Fitting a nanobody to ribosomal protein L38e

How does a protein grip a surface where positive charge and hydrocarbon sit side by side? Our site, on ribosomal protein L38e from Heterotrichida, mixes lysines and arginines with nonpolar side chains across helices and loops. A binder must cover some of that surface while making up for the water that polar groups lose.

The target sequence, possibly a single domain, is: MQWWVYNNIPMPKEIKDVRMFIQKCRPENNSQKALAKHVTIKKIGKMTKFKLRCSQYLYTMVVDDAEKAEKIKKSLPPSLNKKEV

The starting nanobody is: EVQLVESGGGVVQPGGSLRLSCVASRIISELYVAAWYRQTPGNQRDWLATIYADGSTEYADSVKGRFTVSRDNAKNTVYLQMNSLRPEDTALYYCRDLLGDYWGQGTLVTVSS

A model of the two together, with the target as the first chain:
């Protein structure tokens, strides 16, 4: 396995704290590596998985309460592109 | 970084109305999810209302039907319209940016004849 392939693959980072995840979605950080691009939302059984694509990072959060997942969707920045799959 | 400034507090008679405002400092700091709280001496801050980024709202039972939270994104401002005020509504009212976890310094509302 070539080392540069390993170093160029975005490593997913799981976030368990809802407030921290939403803060990663906000555009007020000037870090180009952490600039939020879009979020993908997927319901998997009773769980909802949020995937935040940043420039160099991929953040994930799994929420096991549908009502809590809806409140999180309501809390995402309006300017962030959102895709439900 | 984010400064929240509440205003609109004052003295009002029972049954009266007031509108509180909460202005976030710079445009780069937006009130995507905001909440109003109040505090009386010797007590912790009580949650009153939340407005979410998509415009949806939630209210505590104690104020539902009397208070309305709203937002003007162009002004980076959140409002709390308070109607049918009671002496029990006398408190220091706080605005909170839930995403950044910032608090304002509060605006005093006194409901008294």
């Amino acid at each position: 396995m070539q080392w540069w392939v390993y170093n160029n693959i975005p490593m997913p980072k799981e976030i368990k704290d809802v407030r921290m995840f939403i803060q990663k979605c906000r555009p007020e950080n000037n870090s180009q590596k952490a600039l939020a691009k879009h979020v993908t939302i997927k319901k998997i059984g009773k769980m909802t998985k949020f995937k935040l694509r940043c420039s160099q990072y991929l953040y994930t959060m799994v929420v096991d309460d549908a009502e809590k997942a809806e409140k999180i969707k309501k809390s995402l920045p309006p300017s962030l592109n959102k895709k439900e799959v | 970084e984010v400064q929240l400034v509440e205003s609109g507090g004052g003295v009002v008679q029972p049954g009266g109305s007031l509108r509180l405002s909460c202005v976030a400092s710079r445009i780069i700091s937006e009130l995507y999810v905001a909440a109003w709280y109040r505090q009386t001496p010797g007590n912790q801050r009580d949650w009153l209302a939340t407005i979410y980024a998509d415009g949806s709202t939630e209210y505590a039972d104690s104020v539902k039907g009397r208070f309305t939270v709203s937002r003007d994104n162009a002004k980076n401002t959140v409002y709390l319209q308070m109607n049918s005020l009671r002496p029990e509504d006398t408190a220091l009212y706080y605005c909170r940016d839930l995403l950044g976890d910032y608090w304002g310094q509060g605006t005093l509302v006194t409901v008294s004849s």

Residues are numbered sequentially along each chain, not by an antibody scheme. Every structure here is modelled, and every verdict on binding is a prediction from those models, not a measurement.

We begin with I28→Y in the binder's CDR1. Against the running best, for now the starting design, it loses on predicted affinity. I28 has no steady contact with the target, yet the tyrosine variant cannot be placed with confidence. The contacts do not explain why.

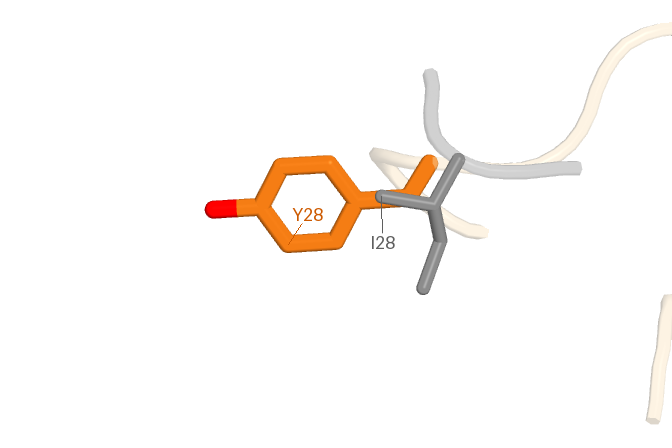
I28→Y, with the old side chain gray and the new one orange; target residues, blue in close-ups, are too distant to appear. Here and below, any dashes link polar atoms that lie close in one sampled model; the text goes by what most predictions agree on, which may be fewer bonds.

For Y32→L, also in CDR1, the prediction is weaker binding. Y32 rests against target R26, and with leucine no reliable arrangement emerges. A flat ring may suit arginine's flat guanidinium group better than a branched chain does.

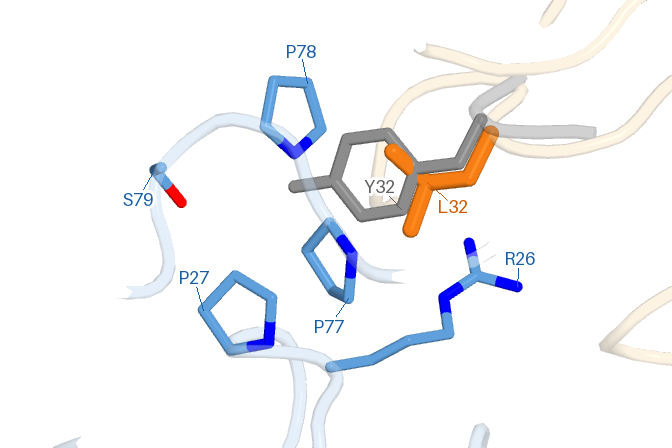
Y32→L beside target R26, P27, P77 and P78.

Binding-wise, L99→W in CDR3 is predicted to be an improvement. Leucine touches target I22. Tryptophan reaches target V18, R19, I22, K71, I72 and S75, and hydrogen bonds to S75. Its broad ring seems to span the nonpolar surface between two helices while satisfying a polar neighbour. We carry W99 forward.

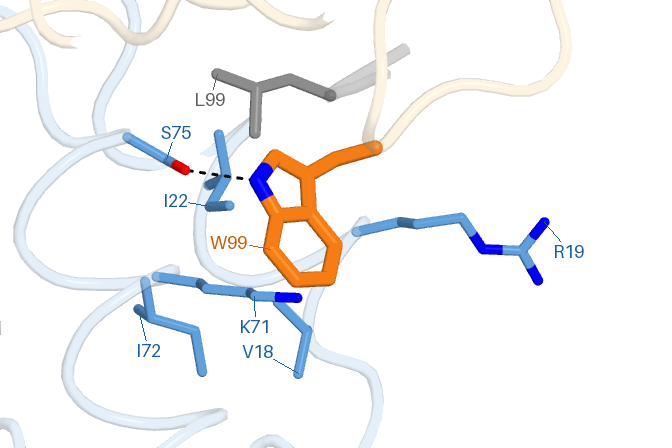
L99→W among target V18, R19, I22, K71, I72 and S75.

With A53→Y in CDR2, the modelled interaction is undermined. Alanine lies against target S75 and shares a backbone hydrogen bond with K74. Tyrosine keeps S75 and reaches P77 and P78, but that bond is gone. The added bulk probably pushes the two backbones apart.

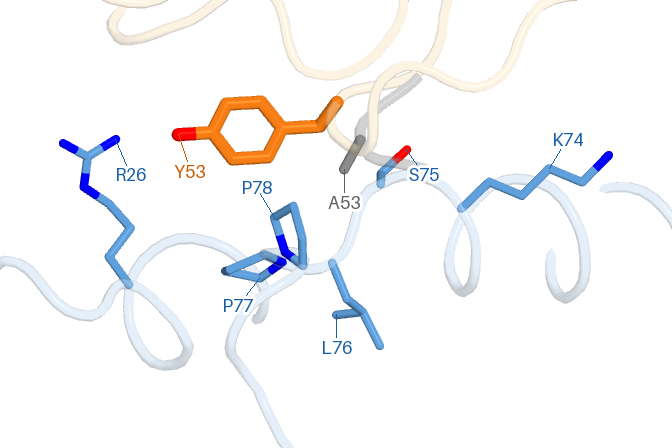
A53→Y near target K74, S75, P77 and P78.

Against the running best, Y32→R loses heavily on predicted affinity. In the current model Y32 lies on target P77 and P78, and the arginine variant finds no dependable fit. Aromatic rings pair well with prolines, whereas a positive charge may be unwelcome on this basic surface.

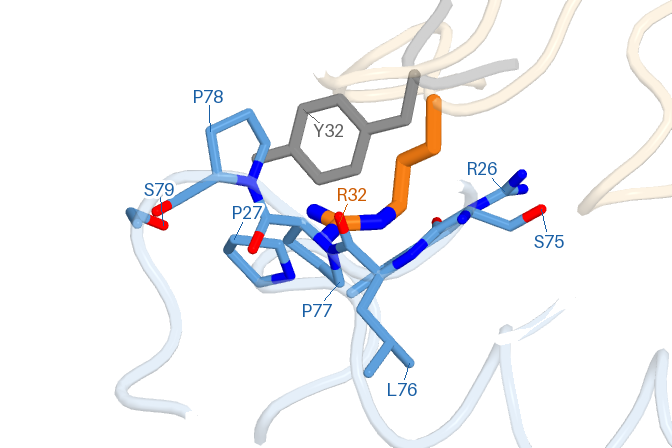
Y32→R near target R26, P27, P77 and P78.

The call for E58→Q in CDR2 is much weaker predicted binding. E58 only grazes target K71 and K74, yet the complex becomes uncertain without it. Glutamine has nearly the same shape but no charge, which suggests that attraction to the lysines matters even without close contact.

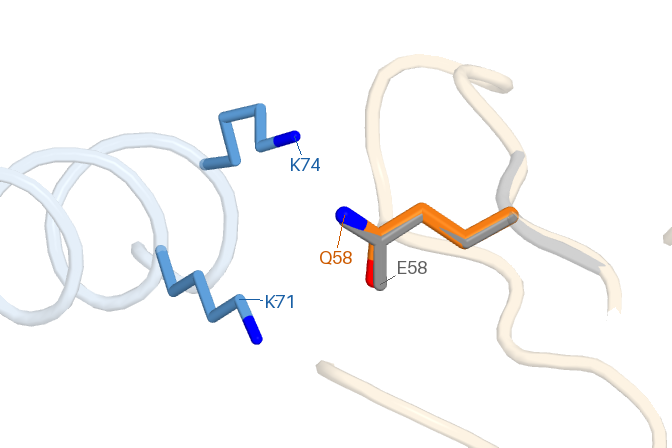
E58→Q with target K71 and K74.

In binding terms, Y52→E in CDR2 is predicted to be severely impaired. Tyrosine lies along target K71 and K74, while glutamate leaves no trustworthy placement. An acid might seem a natural partner for lysines, but this position apparently needs a ring against their hydrocarbon stems.

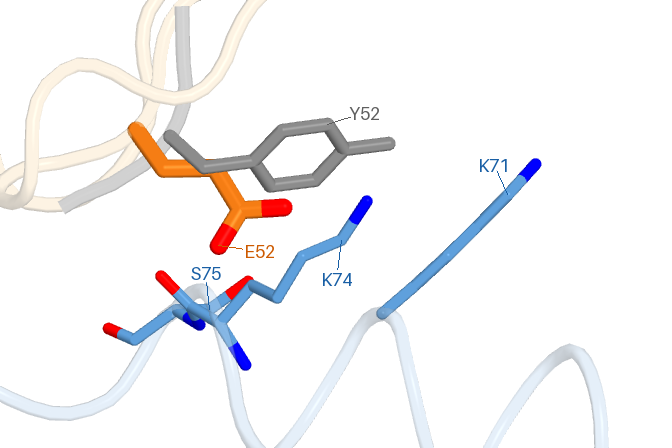
Y52→E with target K71, K74 and S75.

The change S29→F in CDR1 undermines the computed interaction. Serine and phenylalanine both touch target R26, so the ring gains no new partner. Meanwhile binder R96 comes close to target R19, and repulsion between them may contribute to the loss.

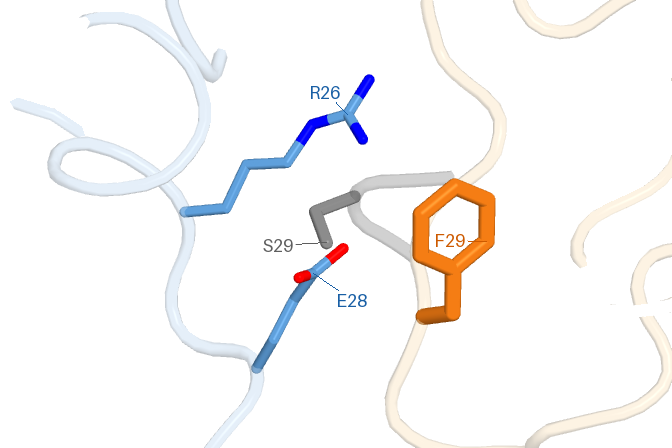
S29→F beside target R26 and E28.

Next is W99→G, which falls far behind the running best on predicted affinity. Glycine removes the ring that touches both target helices and bonds to S75, and no convincing complex remains. This supports reading W99 as an anchor.

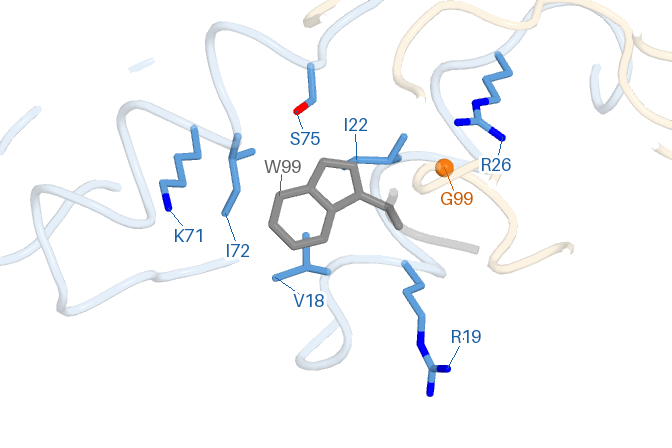
W99→G among target V18, R19, I22, K71, I72 and S75.

For Y52→T, the prediction is greatly weakened binding, and the binder's position becomes uncertain. Threonine keeps a hydroxyl but is probably too short to replace the ring against target K71 and K74.

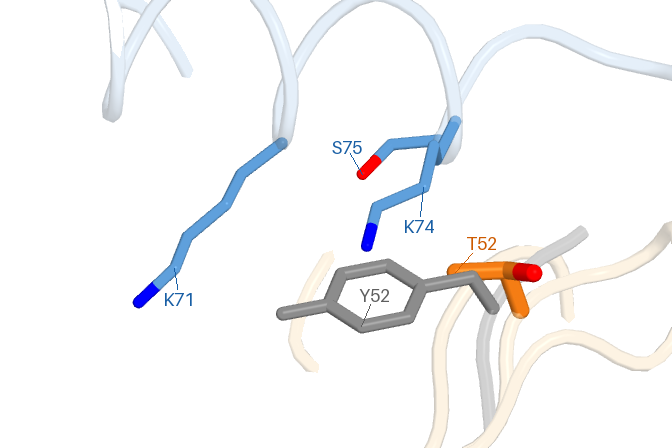
Y52→T with target K71, K74 and S75.

Binding-wise, Y52→W is expected to be badly impaired. Tryptophan is aromatic, like the tyrosine lying on target K71 and K74, yet it gives no reliable fit. Taken together, the three replacements suggest that tyrosine's particular size and shape matter here.

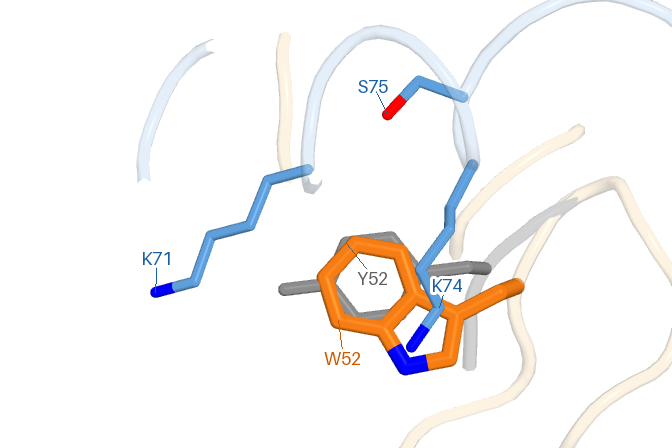
Y52→W with target K71, K74 and S75.

With D101→V in CDR3, the modelled interaction is reinforced. Aspartate forms a salt bridge with target R19, and valine rests against that same arginine. An exposed salt bridge may earn little once the cost of shedding water is paid, so nonpolar contact could be the better bargain. V101 joins W99 in the running best.

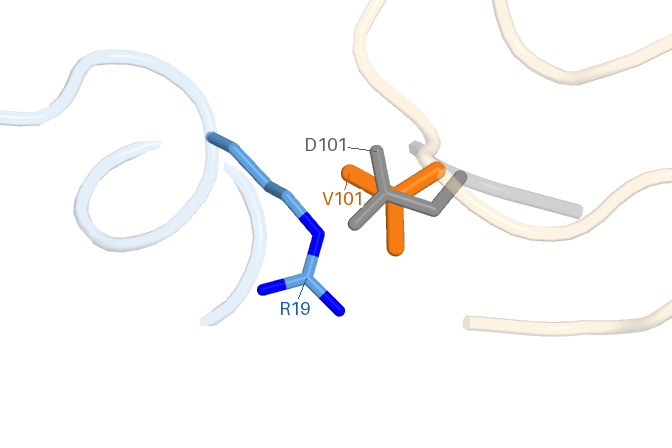
D101→V beside target R19.

Against that running best, V33→N in CDR1 wins on predicted affinity. Valine simply touches target S75. Asparagine keeps the contact and hydrogen bonds to both the serine's backbone and its side chain. Elsewhere, binder D54 gains a backbone hydrogen bond with target K74, binder E58 gains a salt bridge to that lysine, and W99 picks up contact with target R19. In exchange, binder E30 leaves target P78, and Y32 loses its contact and hydrogen bond with target E28. The small amide seems to settle the binder around K74 and S75. We keep N33.

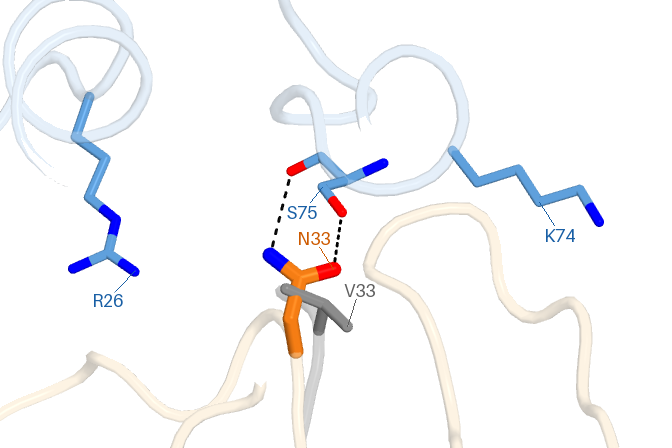
V33→N near target R26, K74 and S75.

The call for D97→E in CDR3 is essentially unchanged predicted binding. Aspartate brushes target R26, while the longer glutamate forms a salt bridge with target R19. Pairing a charge with that arginine again appears to bring little, and D97 stays.

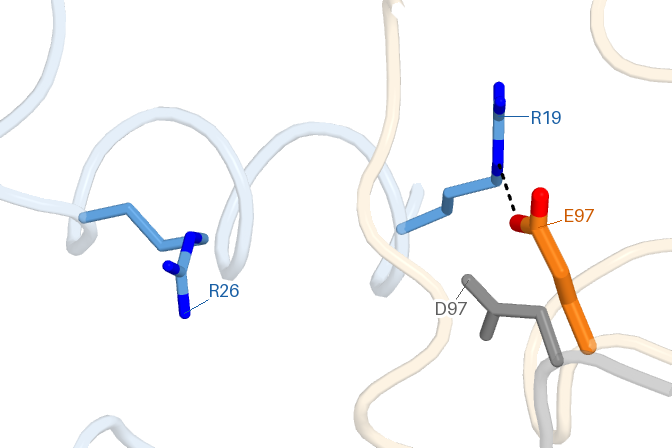
D97→E with target R19 and R26.

In binding terms, G55→D in CDR2 is predicted to be about the same. Neither residue makes lasting contact with the target, which probably accounts for the tie. The running best keeps glycine.

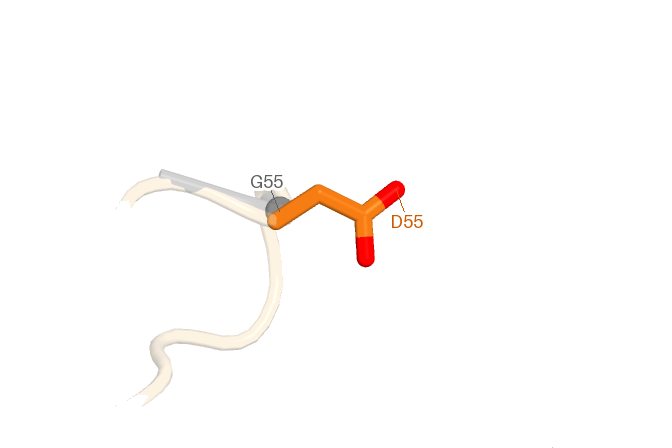
G55→D, with no target residue near enough to be drawn.

The change N33→R sharply undermines the computed interaction. The asparagine that bonds to target S75 is gone, and the variant cannot be confidently positioned. Arginine is probably too long for a spot that accepts valine and asparagine, and it brings positive charge toward a basic patch.

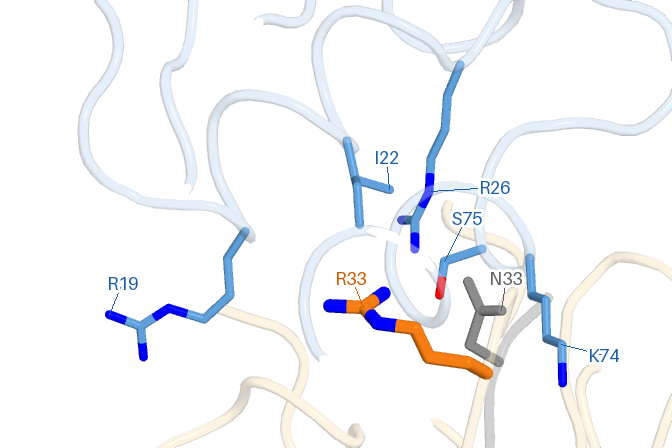
N33→R near target I22, R26, K74 and S75.

In the next step, D54→Y in CDR2 loses to the running best on predicted affinity. Aspartate touches target K74 and shares a backbone hydrogen bond with it. Tyrosine instead meets target P78 and hydrogen bonds to K82. Binder E1 gains a salt bridge to target R19, and binder E30 reaches target P27. However, N33 loses its bond to the S75 side chain, and A53 loses both its backbone bond to K74 and its contact with S75. The new outlying contacts apparently cannot repay the damage at the centre.

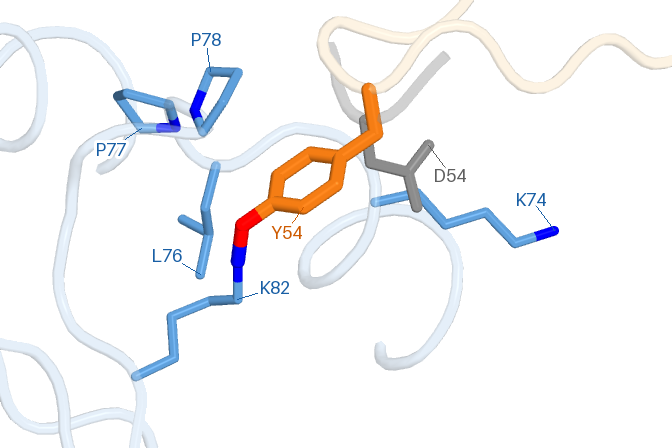
D54→Y near target K74, P77, P78 and K82.

The best design overall is therefore V33→N/L99→W/D101→V, predicted to bind far better than the start. Its sequence is: EVQLVESGGGVVQPGGSLRLSCVASRIISELYNAAWYRQTPGNQRDWLATIYADGSTEYADSVKGRFTVSRDNAKNTVYLQMNSLRPEDTALYYCRDLWGVYWGQGTLVTVSS

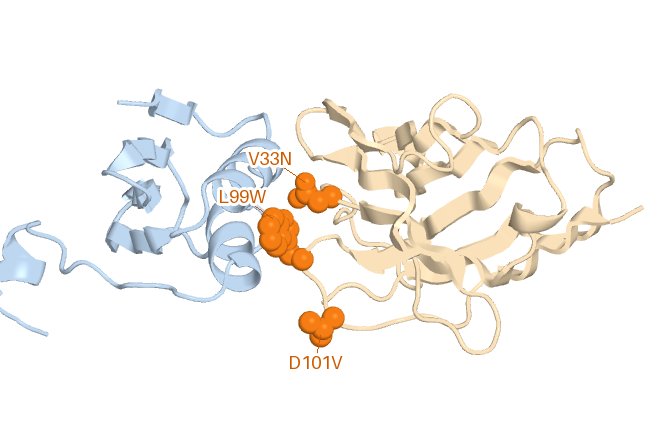
The whole final complex, with the target pale blue, the binder pale orange and the side chains that differ from the start as orange spheres.

So what does this target want from a binder? The predictions favor a tryptophan at binder position 99, spread across the helical surface around target V18, I22 and I72. They favor a small hydrogen-bonding amide at 33, facing target S75. For target K71 and K74, they favor tyrosine at 52 and a negative charge at 58, with compact residues at 53 and 54 that preserve the backbone bonds to K74. Tyrosine is preferred at 32, beside target R26. Valine is preferred to aspartate at 101, although it is not among the main contacts in the final model.

The predictions argue against bulky rings at binder positions 28, 29, 53 and 54, against arginine at 32 or 33, and against assuming that one aromatic residue can stand in for another at 52. Nor does this basic surface reward acids everywhere: in these models, negative charge helps at 58, makes little difference at 55, and does worse than an uncharged side chain at 52 and 101.